The target is bacterial 4-carboxymuconolactone decarboxylase: MEERERYSNGLEVRRAVLGDAHVDRALTRANAFNQEFQELITRYAWGEIWTRPGLPRHTRSLITVAMMVALNRPDEFRLHVRAAFNNGVTRDQIKEVLLQTAIYCGVPAANSAFHLAEEVFAQLDKPAP

The starting binder is a nanobody, numbered sequentially along its chain: DVQLVESGGGLVQPGGSLRLSCAASGRITSRTSLGWFRQAPGKEREFIGAIGGADGFIYYALSEKGRFTISRDNSKNTLYLQMNSLRPEDTAVYYCAALRTSRKEYDDYMYWGQGTLVTVSS

Structure prediction before any mutation:
Amino acid sequence: MEERERYSNGLEVRRAVLGDAHVDRALTRANAFNQEFQELITRYAWGEIWTRPGLPRHTRSLITVAMMVALNRPDEFRLHVRAAFNNGVTRDQIKEVLLQTAIYCGVPAANSAFHLAEEVFAQLDKPAP
Amino acid sequence: DVQLVESGGGLVQPGGSLRLSCAASGRITSRTSLGWFRQAPGKEREFIGAIGGADGFIYYALSEKGRFTISRDNSKNTLYLQMNSLRPEDTAVYYCAALRTSRKEYDDYMYWGQGTLVTVSS
């Protein structure tokens, strides 16, 4: 696969998973310091890994949410909980993942993740102005 | 707290040129990046390019084919898009956007102008 095609495919997947508004902000934020890193993410996270047929996007989102709990990445956790719904994940499935993390990541980490998820749900439930 | 006003759109023949302007006002800081997007009828909004607030770095969409040039008048917070060799497929509403960055990158906020119509018609 040519690198231009990998980038184009990655950008399409990134928009589908994370949303157009997120990608528009990321593209506008590009600068001399971060540009190559952003291209690397688009090509190899979104264009290579997220496009592999071995696991559906739904499953990849669940795994990613669990890893963000395990690694204590609250900003990325919030991002990926929001993104999970674009991949067909339900709030009940988020709950099941967080219960799993209580066992394998520890109760304090899972408790924090429950609070962050509730914040995301509250934001999603707000009516549009 | 940021207002964006695009101007310079209109009807142009294929092969022609236009320069679009975006006057930015309000709370503009070194954390404010400015960019151009467009939306053709029936299509999704498409990124054209942006100029960084802090370093003045200009980044174009990788699909950009060198016909468009972005510049900024730093003293007046005005963003420009020079479009050359225009084609009918360039017909779109062109939007200026301002990204206000924050210390927590997931709290960035984007402001949009109302857009200016460019029609390329033979």

All structures and outcomes here are computed rather than measured, so every effect on binding is a prediction.

G52Q, in the binder's CDR2, is predicted to improve binding. Glycine makes no steady contact, whereas glutamine hydrogen-bonds to the backbone of target T28 and A30 and rests against A30 and N31. Binder Y59 also gains a hydrogen bond to target E39. These additions apparently outweigh contacts lost by binder S33 and D55, and the variant becomes the template, the design on which further replacements are made.

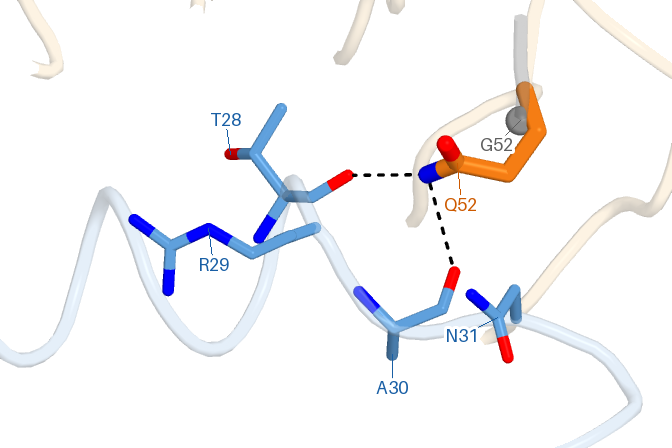
G52Q is shown with target T28, R29, A30 and N31, the old side chain in gray, the new in orange and the target residues in blue. Dashes in these pictures mark polar contacts in a single prediction; the description keeps to bonds found in a majority of the models.

Q52L+D108Q is predicted to be strongly deleterious. Leucine cannot make the side-chain hydrogen bonds of Q52, and neutralizing D108 in CDR3 removes a salt bridge to target R29. The variant has no reliable modeled placement, and either loss could be responsible.

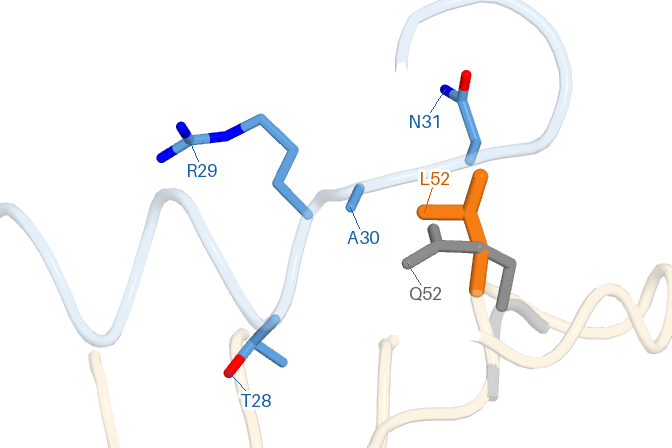
Q52L is overlaid on the template's pose beside target T28, R29, A30 and N31.

F57Q+E105D is predicted to impair binding severely. In CDR2, F57 lies against target N31, A32 and Q35, contacts that glutamine gives up. In CDR3, D105 keeps the packing and salt bridge with target R29. Suspicion therefore falls on position 57, although the pair does not isolate it.

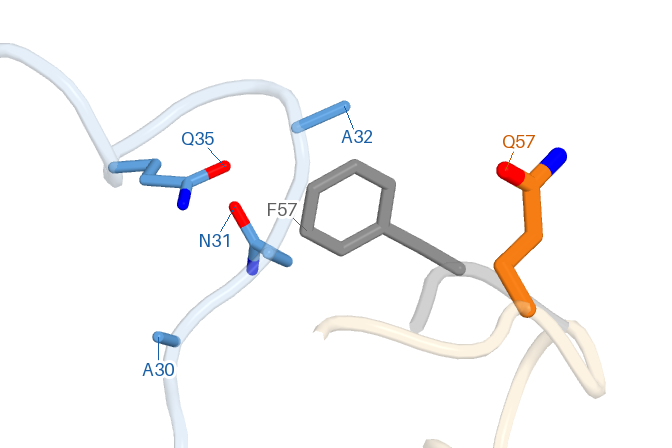
F57Q is shown with target A30, N31, A32 and Q35.

For Q52N+T101V, the predicted effect is neutral. Asparagine keeps the packing at target A30 and N31 and bonds to the backbone of R29 and A30 instead of T28 and A30, suggesting that a shorter amide can serve. Neither residue at CDR3 position 101 makes steady contact in this comparison. The template is unchanged.

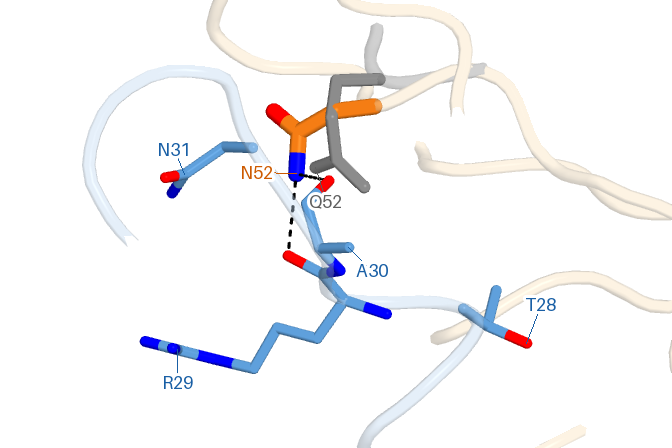
Q52N appears beside target T28, R29, A30 and N31.

S33N, in CDR1, is predicted to be beneficial. Serine only grazes target T28, while the longer asparagine hydrogen-bonds to its backbone. That bond probably explains the gain, which comes even though binder F57 loses contact with target Q35. The template now carries S33N+G52Q.

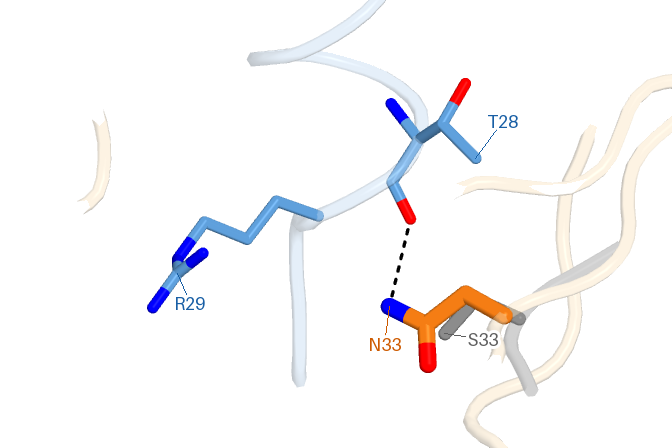
S33N is shown with target T28 and R29.

F57T+Y106M is predicted to impair binding greatly. Threonine loses the ring's packing against target N31 and A32. In CDR3, Y106 lies against target D75, E76 and L79 and hydrogen-bonds to E76, whereas methionine merely brushes D75 and R78. Both aromatic side chains go at once, so their costs cannot be separated.

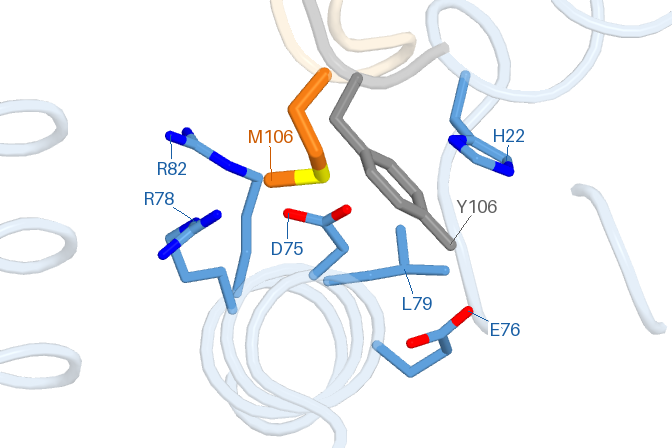
Y106M is shown among target H22, D75, E76, R78, L79 and R82.

The CDR2 pair A50Q+F57S is predicted to be deleterious. Q50 keeps alanine's contact with target T28 and adds hydrogen bonds to the backbone of L27, T28 and A30. However, S57 lets go of target N31 and A32, and binder Y59 shifts onto those residues, losing its bond to target E39. New hydrogen bonds do not guarantee a net gain when neighboring contacts are lost.

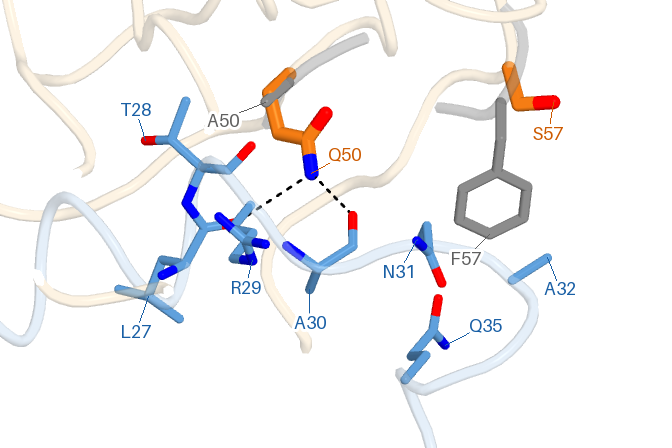
A50Q+F57S is shown with target L27 through A32 and Q35.

S102P, in CDR3, is predicted to be highly deleterious. The backbone of S102 hydrogen-bonds to target R29. Proline lacks an amide hydrogen and restricts backbone geometry, so it may break this bond or reshape the loop, but the modeled complex is too uncertain to say which.

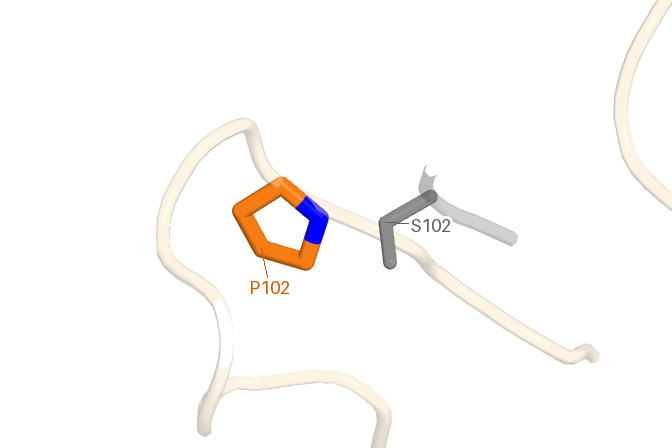
S102P is overlaid on the template's pose.

F57L is predicted to impair binding. Leucine is hydrophobic too, yet it fails to hold target N31 and A32. The hydrogen bonds from binder Q52 to target T28 and from binder Y59 to target E39 also disappear. This single replacement suggests that the broad, flat ring both covers the target loop and steadies its CDR2 neighbors.

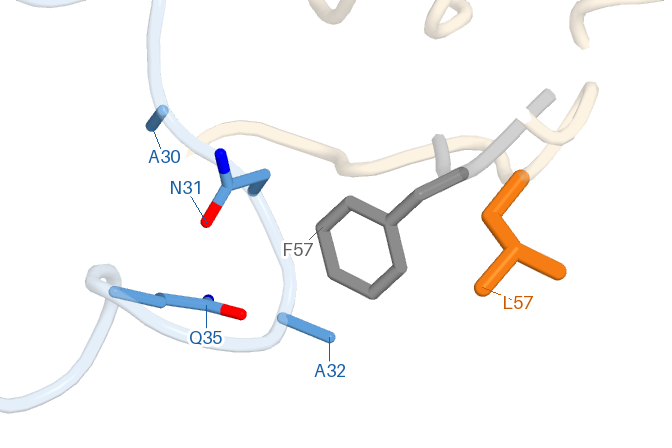
F57L appears beside target A30, N31, A32 and Q35.

With N33G, binding is predicted to be sharply impaired. Glycine has no side chain to bond to the backbone of target T28. CDR3 is affected as well, as S102 loses its bond to target R29 and Y106 its packing against target E76. N33 may thus help to seat more than its own loop.

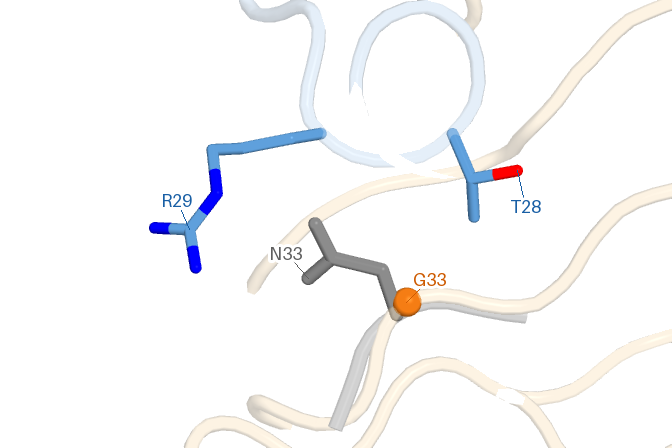
N33G is shown with target T28 and R29.

Q52R+K104D is predicted to be strongly deleterious. Arginine still lies against target N31 but loses the hydrogen bonds to the backbone of T28 and A30. In CDR3, K104 skims target D75, while aspartate makes no steady contact and puts a negative charge near an acidic patch. Lost bonds, repulsion or both may account for the result.

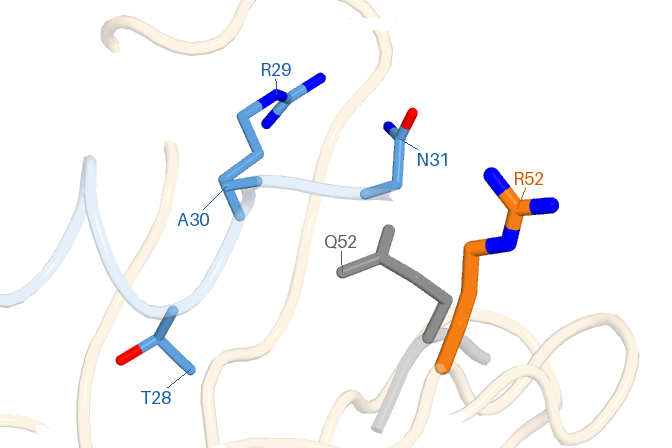
Q52R is shown with target T28, R29, A30 and N31.

Y106F+D108N is predicted to impair binding severely. Both replacements roughly preserve shape, but one removes the hydroxyl available to bond with target E76 and the other the charge that pairs with target R29. No dependable binding geometry emerges. This echoes the variant containing D108Q and hints that the salt bridge matters, though neither variant changes D108 alone.

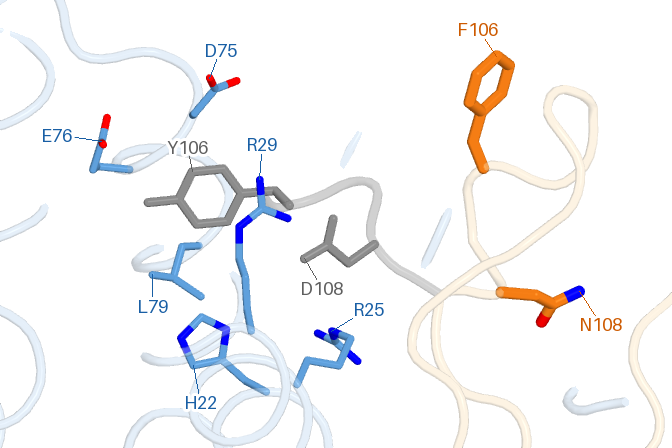
Y106F+D108N is overlaid on the template's pose with target H22, R25, R29, D75, E76 and L79.

For F57E, the predicted effect is highly deleterious. Where the ring covers target N31 and A32, glutamate scarcely reaches A32, and binder Q52, Y59 and Y106 lose hydrogen bonds to target T28, E39 and E76, respectively. A flexible, charged side chain is costly to shield from water and seems a poor substitute for aromatic packing.

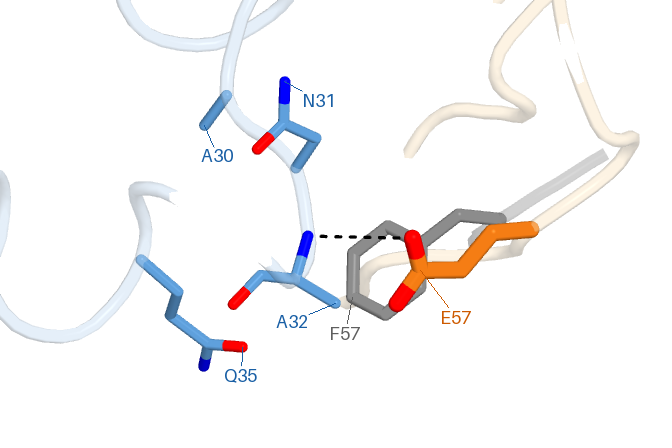
F57E is shown with target A30, N31, A32 and Q35.

A50E is predicted to impair binding greatly. Alanine sits against target T28, and with glutamate the binder cannot be placed with confidence. The similarly sized glutamine does fit in A50Q+F57S, so charge is a likelier cause than bulk alone: a carboxylate cannot donate hydrogen bonds to the nearby backbone carbonyls.

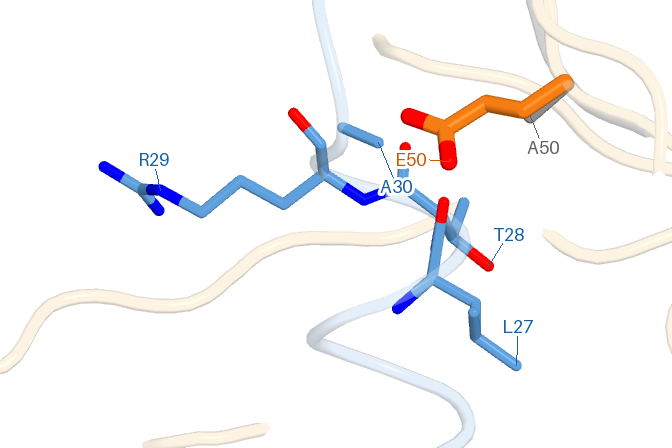
A50E is overlaid on the template's pose beside target L27, T28, R29 and A30.

R103D+K104N, in CDR3, is predicted to improve binding. N104 turns lysine's glancing contact with target D75 into a hydrogen bond. Position 103 has only marginal contact with target R29 before and after, but aspartate may suit that positive neighbor better than arginine. Either replacement could supply the gain, which comes despite binder Q52 losing its bond to target T28 and binder Y106 leaving target L79. Both enter the template.

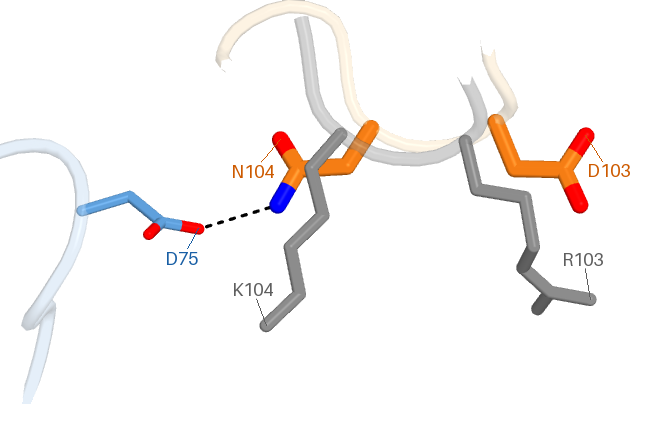
R103D+K104N is shown with target D75.

Y59F, in CDR2, is predicted to be deleterious. Phenylalanine preserves the packing against target A30 and Q35 but cannot hydrogen-bond to E39. With no other contact changing, the missing hydroxyl is the likely cause, and the template keeps tyrosine.

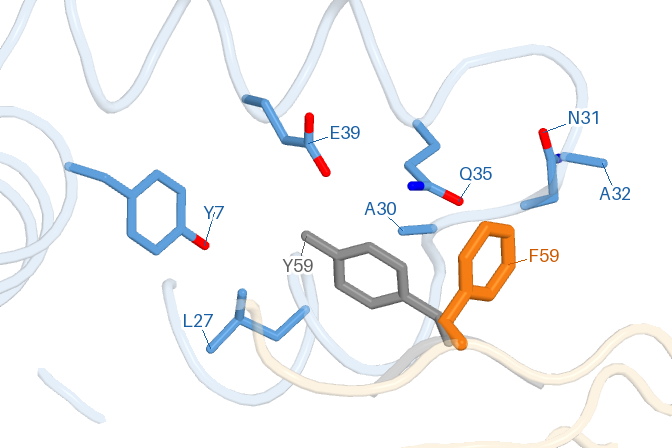
Y59F is shown among target Y7, L27, A30, N31, A32, Q35 and E39.

The best design overall carries S33N+G52Q+R103D+K104N and is predicted to bind far better than the starting nanobody: DVQLVESGGGLVQPGGSLRLSCAASGRITSRTNLGWFRQAPGKEREFIGAIQGADGFIYYALSEKGRFTISRDNSKNTLYLQMNSLRPEDTAVYYCAALRTSDNEYDDYMYWGQGTLVTVSS

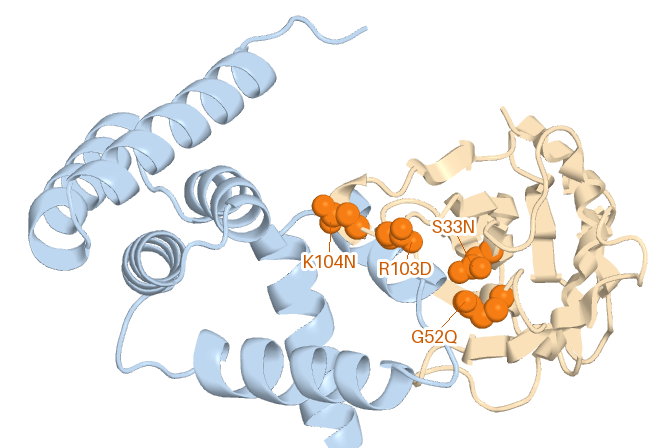
The whole final complex is shown with the target in pale blue, the binder in pale orange and the side chains that differ from the start as orange spheres.

The predictions favor a binder that grips target T28 through A32, where a helix gives way to a loop. Amide side chains suit the backbone there: asparagine at binder position 33, and glutamine or possibly asparagine at 52. Beside them, the preferred binder residues are alanine at 50, phenylalanine at 57 to cover target N31 and A32, and tyrosine at 59 to reach target E39 with its hydroxyl.

In CDR3, the favored arrangement holds target R29 through the backbone of S102 and the charge of D108, places D103 nearby, and offers N104 and Y106 as hydrogen-bond partners to target D75 and E76. The evidence for positions 103, 104, 106 and 108 comes only from paired replacements and is correspondingly less certain.

The predictions argue against glycine at binder position 33, glutamate at 50, proline at 102, and removing the ring at 57 or the hydroxyl at 59. More tentatively, they disfavor leucine or arginine at 52, aspartate at 104, replacing Y106 and neutralizing D108.